Interviewer: The target is a DUF2334 domain-containing protein from bacteria, and the binder is a minibinder of 72 residues.
Target sequence: MPSALITIHDVAPPLMPKVERLWAICAARGVKPGLLVVPDWHGGSPIEGDPACVAWVRARAAEGAEIFLHGERHDEVASPRSWRDEVRALGLTNKEGEFLTLGYDAALARIDRGLARLRALGLAPVGFVPPAWLAKDDTHRAVRDAGLAVSEDDARIYAFRARRTISSPVIRWSARGAFRAYGSLLQARMRWTLQRGASVVRIALHPADLDHPATAASIERTLDLWLTVYPAQGYASL
Starting binder: MSEDMEEAFVDLIRFLAHTARWLRENNYTFASDEEREATIRELSDYIIAIFGGNPEPVEIAIDLLKEALYSA

Folding the sequences together gives this model.
Amino acid sequence: MPSALITIHDVAPPLMPKVERLWAICAARGVKPGLLVVPDWHGGSPIEGDPACVAWVRARAAEGAEIFLHGERHDEVASPRSWRDEVRALGLTNKEGEFLTLGYDAALARIDRGLARLRALGLAPVGFVPPAWLAKDDTHRAVRDAGLAVSEDDARIYAFRARRTISSPVIRWSARGAFRAYGSLLQARMRWTLQRGASVVRIALHPADLDHPATAASIERTLDLWLTVYPAQGYASL
Amino acid sequence: MSEDMEEAFVDLIRFLAHTARWLRENNYTFASDEEREATIRELSDYIIAIFGGNPEPVEIAIDLLKEALYSA
Repeated sequence: MPSALITIHDVAPPLMPKVERLWAICAARGVKPGLLVVPDWHGGSPIEGDPACVAWVRARAAEGAEIFLHGERHDEVASPRSWRDEVRALGLTNKEGEFLTLGYDAALARIDRGLARLRALGLAPVGFVPPAWLAKDDTHRAVRDAGLAVSEDDARIYAFRARRTISSPVIRWSARGAFRAYGSLLQARMRWTLQRGASVVRIALHPADLDHPATAASIERTLDLWLTVYPAQGYASL
Repeated sequence: MSEDMEEAFVDLIRFLAHTARWLRENNYTFASDEEREATIRELSDYIIAIFGGNPEPVEIAIDLLKEALYSA
């Protein structure tokens, strides 16, 4: 049976007004999206320092929302990359130009720290999603070895208990500038055109997507379109 | 090309690569050759409408789109 997996990314104290707006958009459609929690947003906004944020997330988890660890800090550590570099990376067989990612030991250490912080707050993460979906295979192994059920990147879901790797390119937006906004509208339309035969679709919502009216409207339209044919499910259904 | 537009092209290039992989992995088929050609034209027109004025990146994106949809 086909499933829509809907998530809100970048759940962190400074972003809560927009996180709550995205939650309301999903709730109006009967959806309880997964929440991707960043323990210490950019190293200056630890979640435990905002009791209202913690209480809100705990209440949503009590209502059935799945919680994910979303990095440790979500720091901006990647260098800018030109489109020529991206095209070159796509053209390389068995060689990929990737952003710097952590090796197994460093990834596991950060995952363990993030999990400990969220668990101390009474949250029980079911999975991990790396910031910007940028991770090496070592990171996905570290997520499994940390005892989490799910890891993912922008193309795939790794469901460890089911021993499945599910091809599911993510549907997402970008509101940083007009070209990125309209480009992401094109991408959302293309996913609807081409991927209705998929067993699993992922719709990833970011607080910043609300910063541009076109992307905000496209989120609602995309949810309405996909939910006519894909019931919203949790990652536990994988 | 502006920084905003360059990042938008990177997003599009990654999207087309993920789409090509997905279509191949799922043995996607169009209902007809006519449907495939119409889809290519429509999506190419959108790419041109958004990113026109930048011939090299637009050409690359349209080539990747065609490669993805013809190799499905």
How does the starting design sit?

Designer: Its first helix does most of the work. Near its start, the binder's Asp4 hydrogen-bonds to the target's backbone at Ala178, Phe179 and Arg180, while Glu6 and Val10 lie against the target's Trp83. Further along, the binder's Phe15 meets Gln187, Met190 and Arg191, Trp22 rests on Ser167 and Pro169, and Glu25 forms a salt bridge with Arg156. The binder's second helix covers the target's Leu186, Arg189 and Met190, and its third reaches Trp83 and Leu194. All of this is modelled: the poses and every verdict on binding are computed predictions, not measurements.

Interviewer: Take E7Q, on the first helix. What happens?

Designer: Predicted binding is much stronger, so E7Q becomes the incumbent. Glu7 forms a salt bridge with the target's Arg180. Gln7 gives that up, but it still touches Arg180, reaches Pro80 and hydrogen-bonds to the backbone of Arg81. The binder's Asp4 takes over the salt bridge to Arg180, while Asp11 lets go of it. A neutral, polar side chain probably suits this spot because Arg180 still has an acid to pair with.

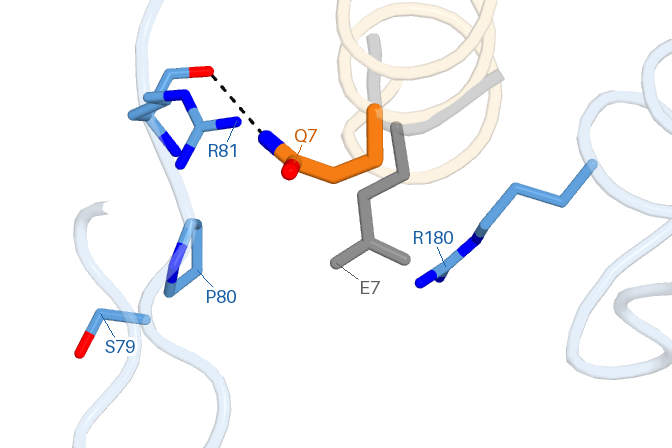
E7Q close-up, with the old side chain in gray, the new one in orange and the target's Ser79, Pro80, Arg81 and Arg180 in blue. Dashes in these pictures mark polar contacts in a single prediction; the discussion ignores those that don't recur across predictions.

Interviewer: Now E42K, on the second helix, facing the target's Arg189?

Designer: This swap is predicted to be neutral, and the incumbent stays. Glu42 forms a salt bridge with Arg189; Lys42 puts a positive charge near that arginine instead. One would expect a penalty, and the contacts don't explain why none appears. Perhaps the original salt bridge contributes little.

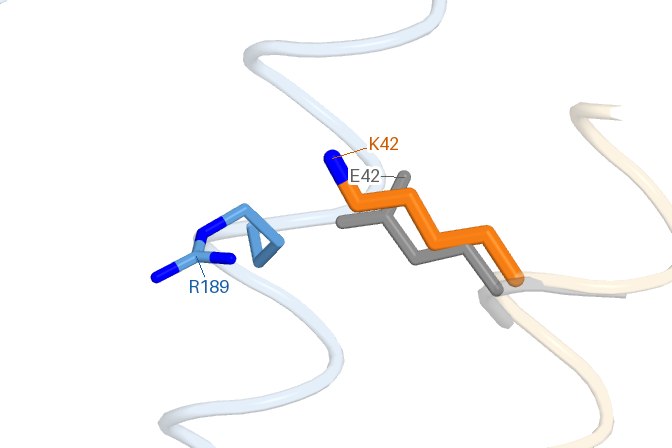
E42K beside the target's Arg189.

Interviewer: I50L exchanges one greasy residue for another of the same size. Does it matter?

Designer: It does: the variant is predicted to diminish binding, and it is dropped. Ile50 sits against the target's Tyr182 and Leu186, whereas Leu50 keeps only Tyr182. The neighbouring Phe51 also loses its contact with the target's Phe179. Some new contacts form along the first helix, but they don't rescue the result. Since size and greasiness barely change, side-chain shape is the likely issue.

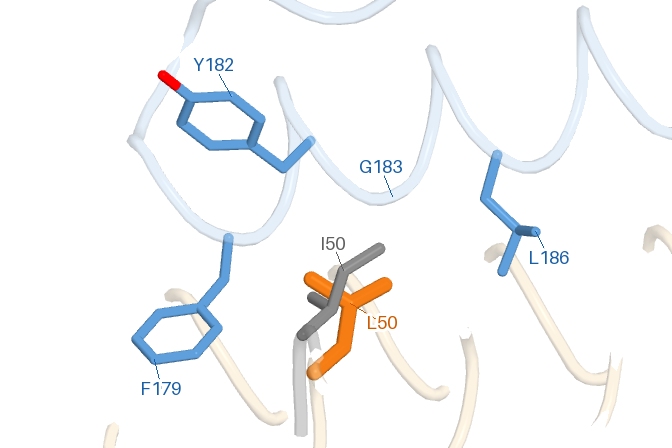
I50L with the target's Phe179, Tyr182, Gly183 and Leu186.

Interviewer: And E25R, near the far end of the first helix?

Designer: Weaker predicted binding, so the incumbent holds. Glu25 pairs with the target's Arg156 and hydrogen-bonds to Ser167. Arg25 keeps only a marginal touch on Ser167. The binder's Arg14 gains a salt bridge with the target's Asp154, without making up the difference. The reversed charge presumably sits poorly near Arg156.

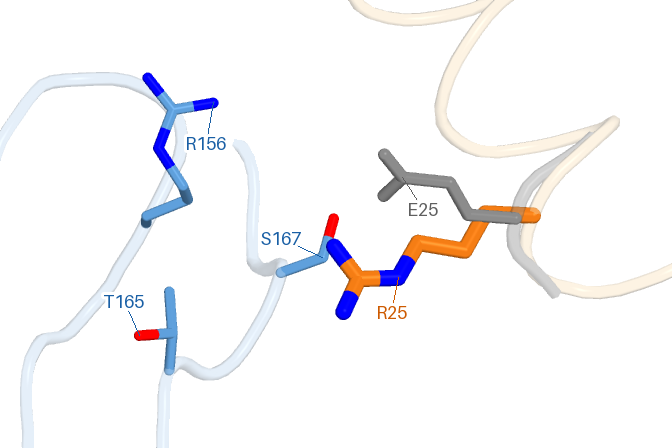
E25R with the target's Arg156, Thr165 and Ser167.

Interviewer: L12E puts a charge in the middle of the first helix. How does that fare?

Designer: It is predicted to be strongly deleterious, and the incumbent is unchanged. Leu12 only grazes the target's Leu186 and Gln187. Glu12 actually makes more contact, meeting Gly183 and Gln187 and hydrogen-bonding to the latter. Elsewhere, though, the binder's Asp4 loses its salt bridge and backbone hydrogen bond at Arg180, and Gln7 loses its bond to Arg81's backbone. The local contacts alone don't account for so large a drop; a charge may simply be costly where a greasy side chain was.

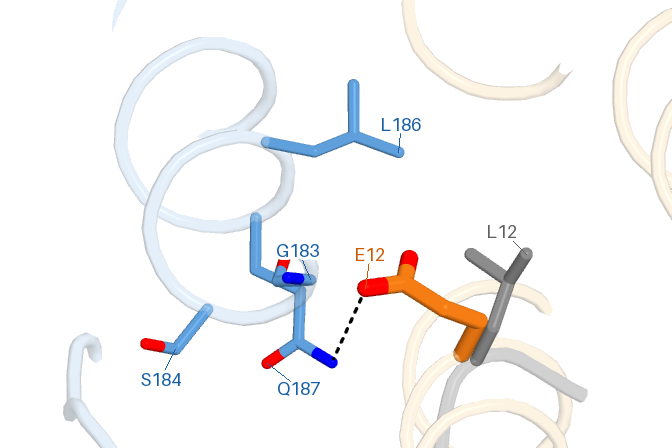
L12E with the target's Gly183, Ser184, Leu186 and Gln187.

Interviewer: What about E56P, on the third helix?

Designer: Affinity is expected to stay about the same, so nothing is carried forward. Glu56 touches the target's Trp83 and forms a salt bridge with Arg84; Pro56 has no lasting contact with the target. Meanwhile the binder's Asp11 replaces Asp4 as the partner of Arg180, and Arg14 pairs with Asp154. Those shifts may offset the loss, though that is uncertain.

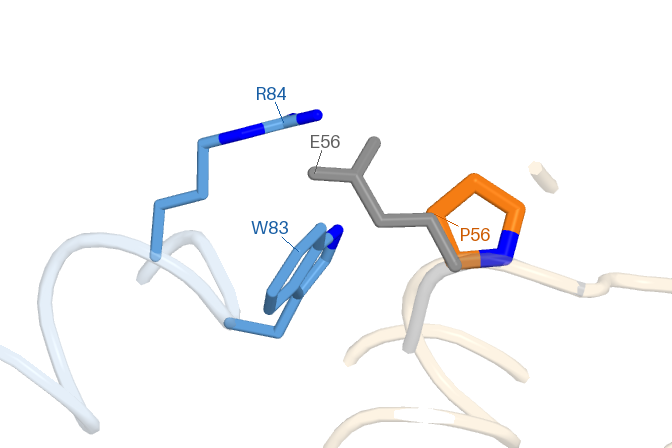
E56P with the target's Trp83 and Arg84.

Interviewer: Y28V trims a loop residue. Any effect?

Designer: None to speak of; the swap is predicted to be neutral and the incumbent remains. Tyr28 merely skims the target's Thr193 and Leu194, and Val28 makes no stable contact. With so little contact to begin with, there is probably little to lose.

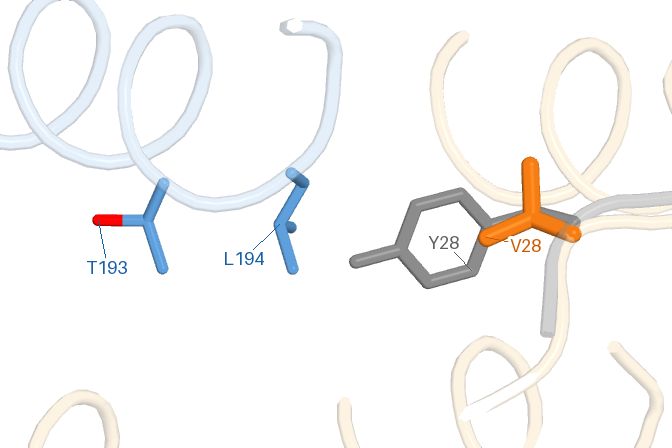
Y28V near the target's Thr193 and Leu194.

Interviewer: R21W removes a positive charge that sits near the target's Arg156. What does that do?

Designer: Predicted binding hardly moves, and the incumbent stays. Arg21 faces a like charge in Arg156, so removing it might seem useful. But Trp21 finds no steady contact of its own, which suggests that its size and aromatic ring go unused here.

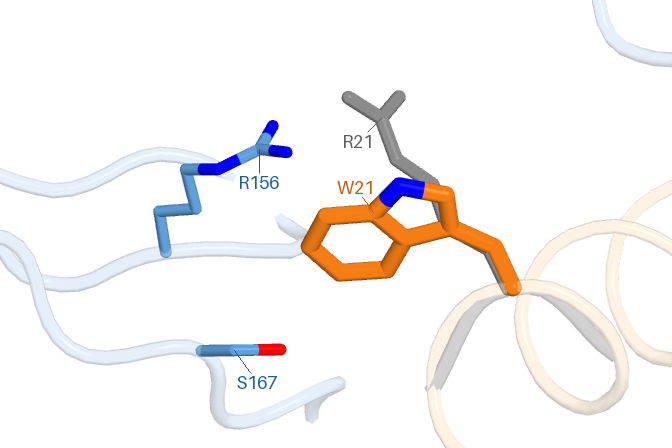
R21W near the target's Arg156 and Ser167.

Interviewer: Y46F, on the second helix, takes away just a hydroxyl. Is that noticeable?

Designer: Yes, the variant is expected to reduce affinity, and it is not kept. Both Tyr46 and Phe46 rest on the target's Leu186 and Arg189, so the listed contacts don't explain the drop. Losing a polar group beside a charged arginine may be part of it.

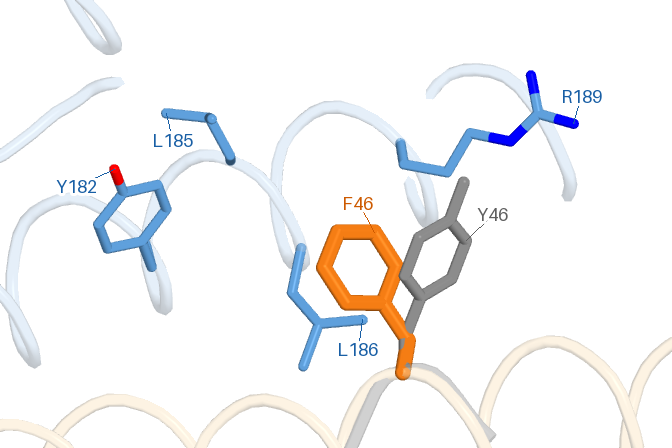
Y46F with the target's Tyr182, Leu185, Leu186 and Arg189.

Interviewer: At the same position, Y46D swaps the ring for an acid. What then?

Designer: This one is predicted to boost binding, and it joins E7Q in the incumbent. Tyr46 lies on the target's Leu186 and Arg189. Asp46 still touches Leu186 and now forms a salt bridge with Arg189; the binder's His18 also picks up Ala155. A negative charge beside that arginine is the likely reason.

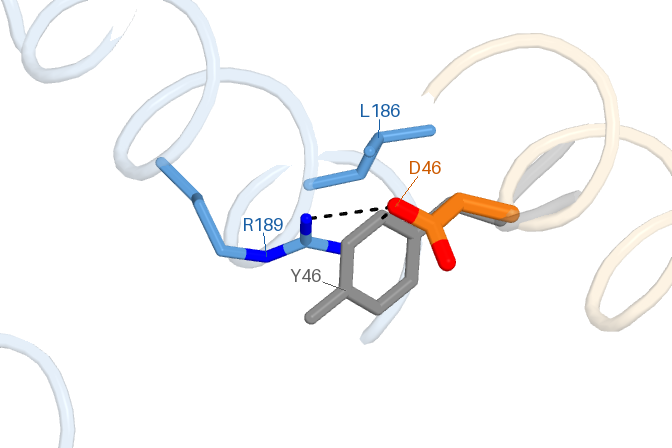
Y46D with the target's Leu186 and Arg189.

Interviewer: L69D, towards the end of the third helix?

Designer: Predicted binding is weaker, and the swap is discarded. Leu69 touches the target's Leu194, while Asp69 has no steady contact with the target. The binder's Tyr28 moves onto Leu194, but Gln7 loses its hydrogen bond to Arg81's backbone. An acid has little to offer a greasy leucine, which probably counts against it.

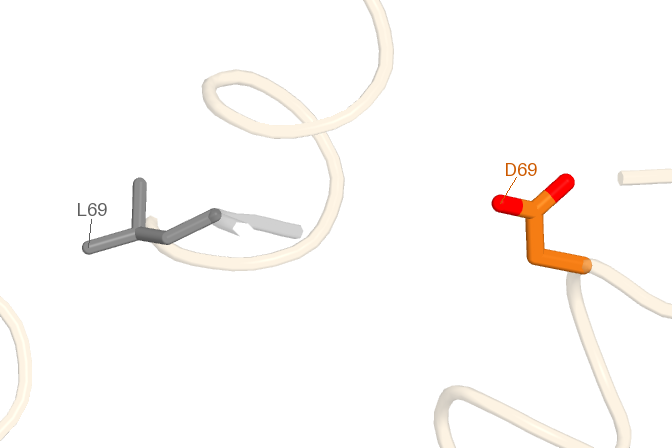
L69D, with the old binder laid onto the new pose and no target residue close enough to draw.

Interviewer: And L69Q, which is polar but uncharged?

Designer: That is predicted to be deleterious too, leaving the incumbent in place. Gln69 also loses the contact with the target's Leu194 that Leu69 makes. Around the first helix, the binder's Glu6 gives up Ser82 and its hydrogen bond to Trp83's backbone, and Asp11 replaces Asp4 in the salt bridge to Arg180. Polarity, even without charge, seems a poor match for Leu194.

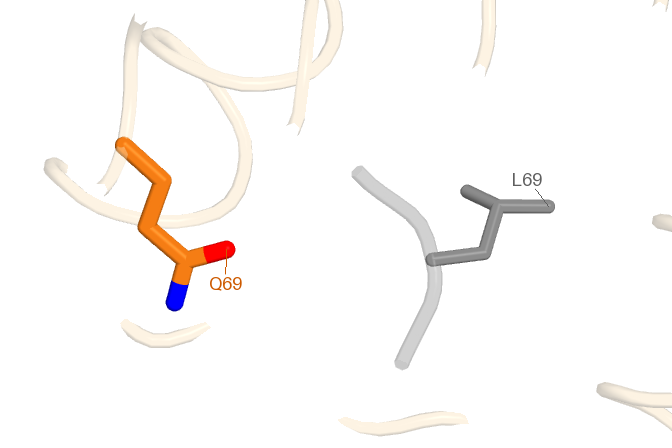
L69Q, with the old binder laid onto the new pose and no target residue close enough to draw.

Interviewer: D4V replaces the acid near the start of the first helix. The result?

Designer: Much weaker predicted binding, so the incumbent keeps Asp4. That residue hydrogen-bonds to the target's backbone at Ala178, Phe179 and Arg180, and also forms a salt bridge with Arg180. Val4 only rests against Arg180. The binder's Asp11 picks up the salt bridge, yet the loss remains large. Valine can neither pair with the arginine nor make those side-chain hydrogen bonds, which is the likely cause.

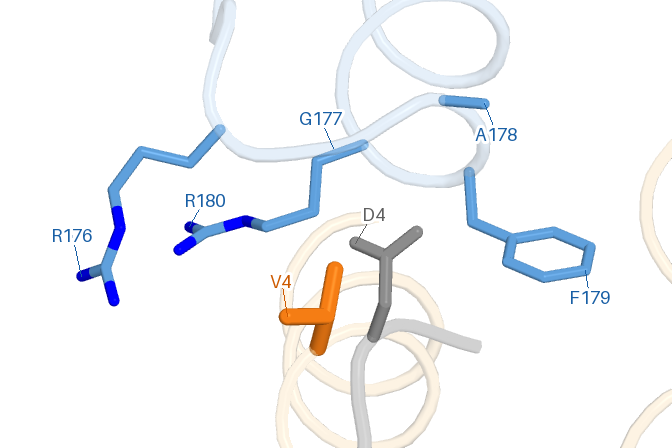
D4V with the target's Arg176, Gly177, Ala178, Phe179 and Arg180.

Interviewer: L43F, on the second helix, enlarges a greasy side chain. Does it help or hurt?

Designer: It is predicted to be beneficial, and the incumbent now carries E7Q, Y46D and L43F. Leu43 touches the target's Met190; Phe43 keeps that contact and adds Thr193. The binder's Tyr28 also settles on Leu194. The larger aromatic side chain probably covers more of the surface.

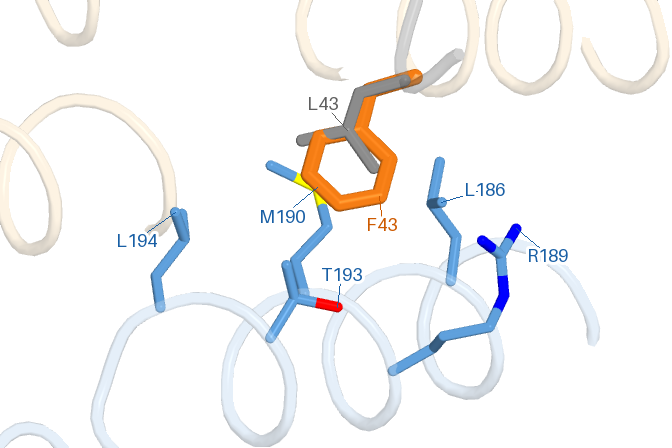
L43F with the target's Leu186, Arg189, Met190, Thr193 and Leu194.

Interviewer: F51V goes the other way, from large to small. How does it do?

Designer: The swap is predicted to diminish binding, so Phe51 stays. Phe51 lies against the target's Phe179, and Val51 has no steady contact there. The salt bridge to Arg180 also passes from the binder's Asp4 to Asp11. Valine is probably too small to replace the ring.

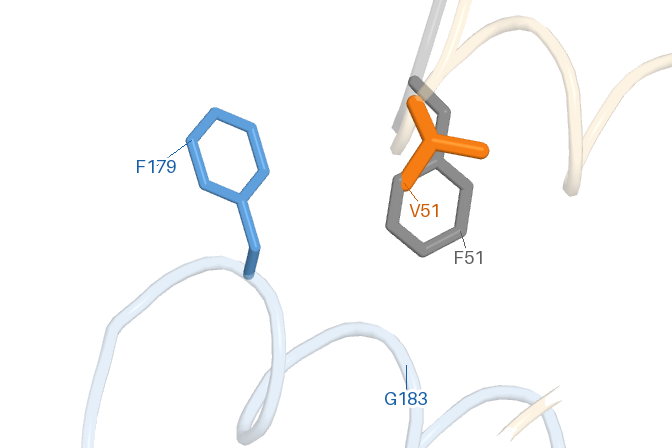
F51V with the target's Phe179 and Gly183.

Interviewer: L16A, on the first helix?

Designer: No real change in predicted affinity, and the incumbent stands. Leu16 just brushes the target's Met190, and Ala16 makes no steady contact. Several neighbours rearrange: the binder's Met1 and Glu6 leave Trp83 while Phe9 moves onto it. The small direct contact probably explains why the trim costs little.

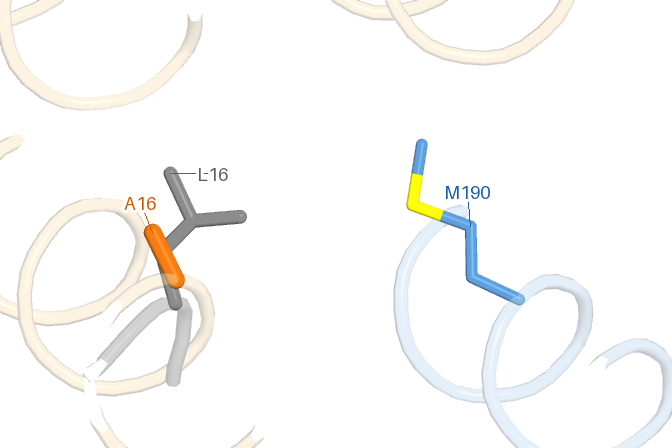
L16A near the target's Met190.

Interviewer: R21E turns the charge near the target's Arg156 around. Does that pay off?

Designer: It is predicted to be neutral, so it isn't adopted. Arg21 sits near a like charge, whereas Glu21 forms a salt bridge with Arg156. On paper that looks favorable, but the binder's Gln7 loses Pro80, and Glu25 already pairs with Arg156. A second acid may therefore add little.

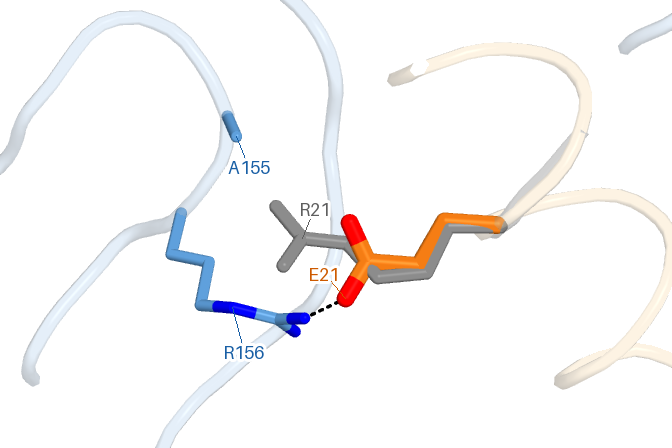
R21E with the target's Ala155 and Arg156.

Interviewer: So which design stands at the end?

Designer: The one combining E7Q, Y46D and L43F, with much stronger predicted binding than the starting design.
Final binder: MSEDMEQAFVDLIRFLAHTARWLRENNYTFASDEEREATIREFSDDIIAIFGGNPEPVEIAIDLLKEALYSA

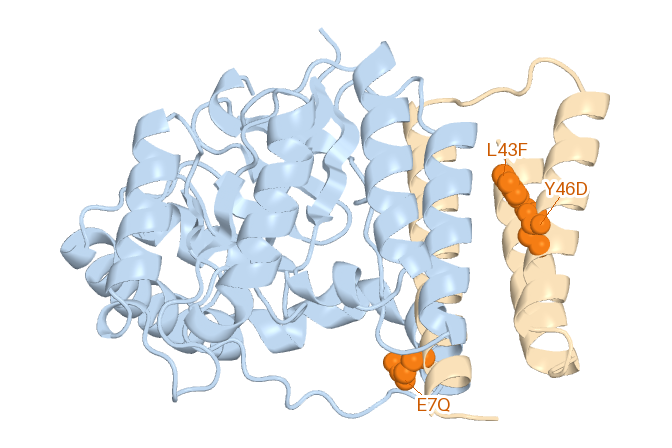
The whole final complex, with the target in pale blue, the binder in pale orange and the three changed side chains as orange spheres.

Interviewer: What does this target want from a binder?

Designer: The predictions favor acids where the target shows arginines, but selectively. Asp4 matters most clearly, serving both Arg180 and the nearby backbone. Asp46 suits Arg189, and Glu25 suits Arg156. Yet extra charge pairing isn't always rewarded: Glu21 adds nothing, and losing the salt bridges of Glu42 or Glu56 costs nothing noticeable. At position 7, neutral glutamine beats glutamate.

The greasy patches want well-fitted, nonpolar side chains. Phenylalanine does better than leucine at 43, beside Met190 and Thr193. Isoleucine is preferred to leucine at 50, against Tyr182 and Leu186, and phenylalanine to valine at 51, against Phe179. Leu69 should stay nonpolar to meet Leu194, since both polar replacements do worse. A charge at position 12 is best avoided, though the contacts don't fully say why.

Positions 16, 21 and 28 tolerate the changes tried, so they offer room for other needs. Trp22, Phe15 and His18 make many contacts in the model, but they are never varied here, so their importance remains an assumption.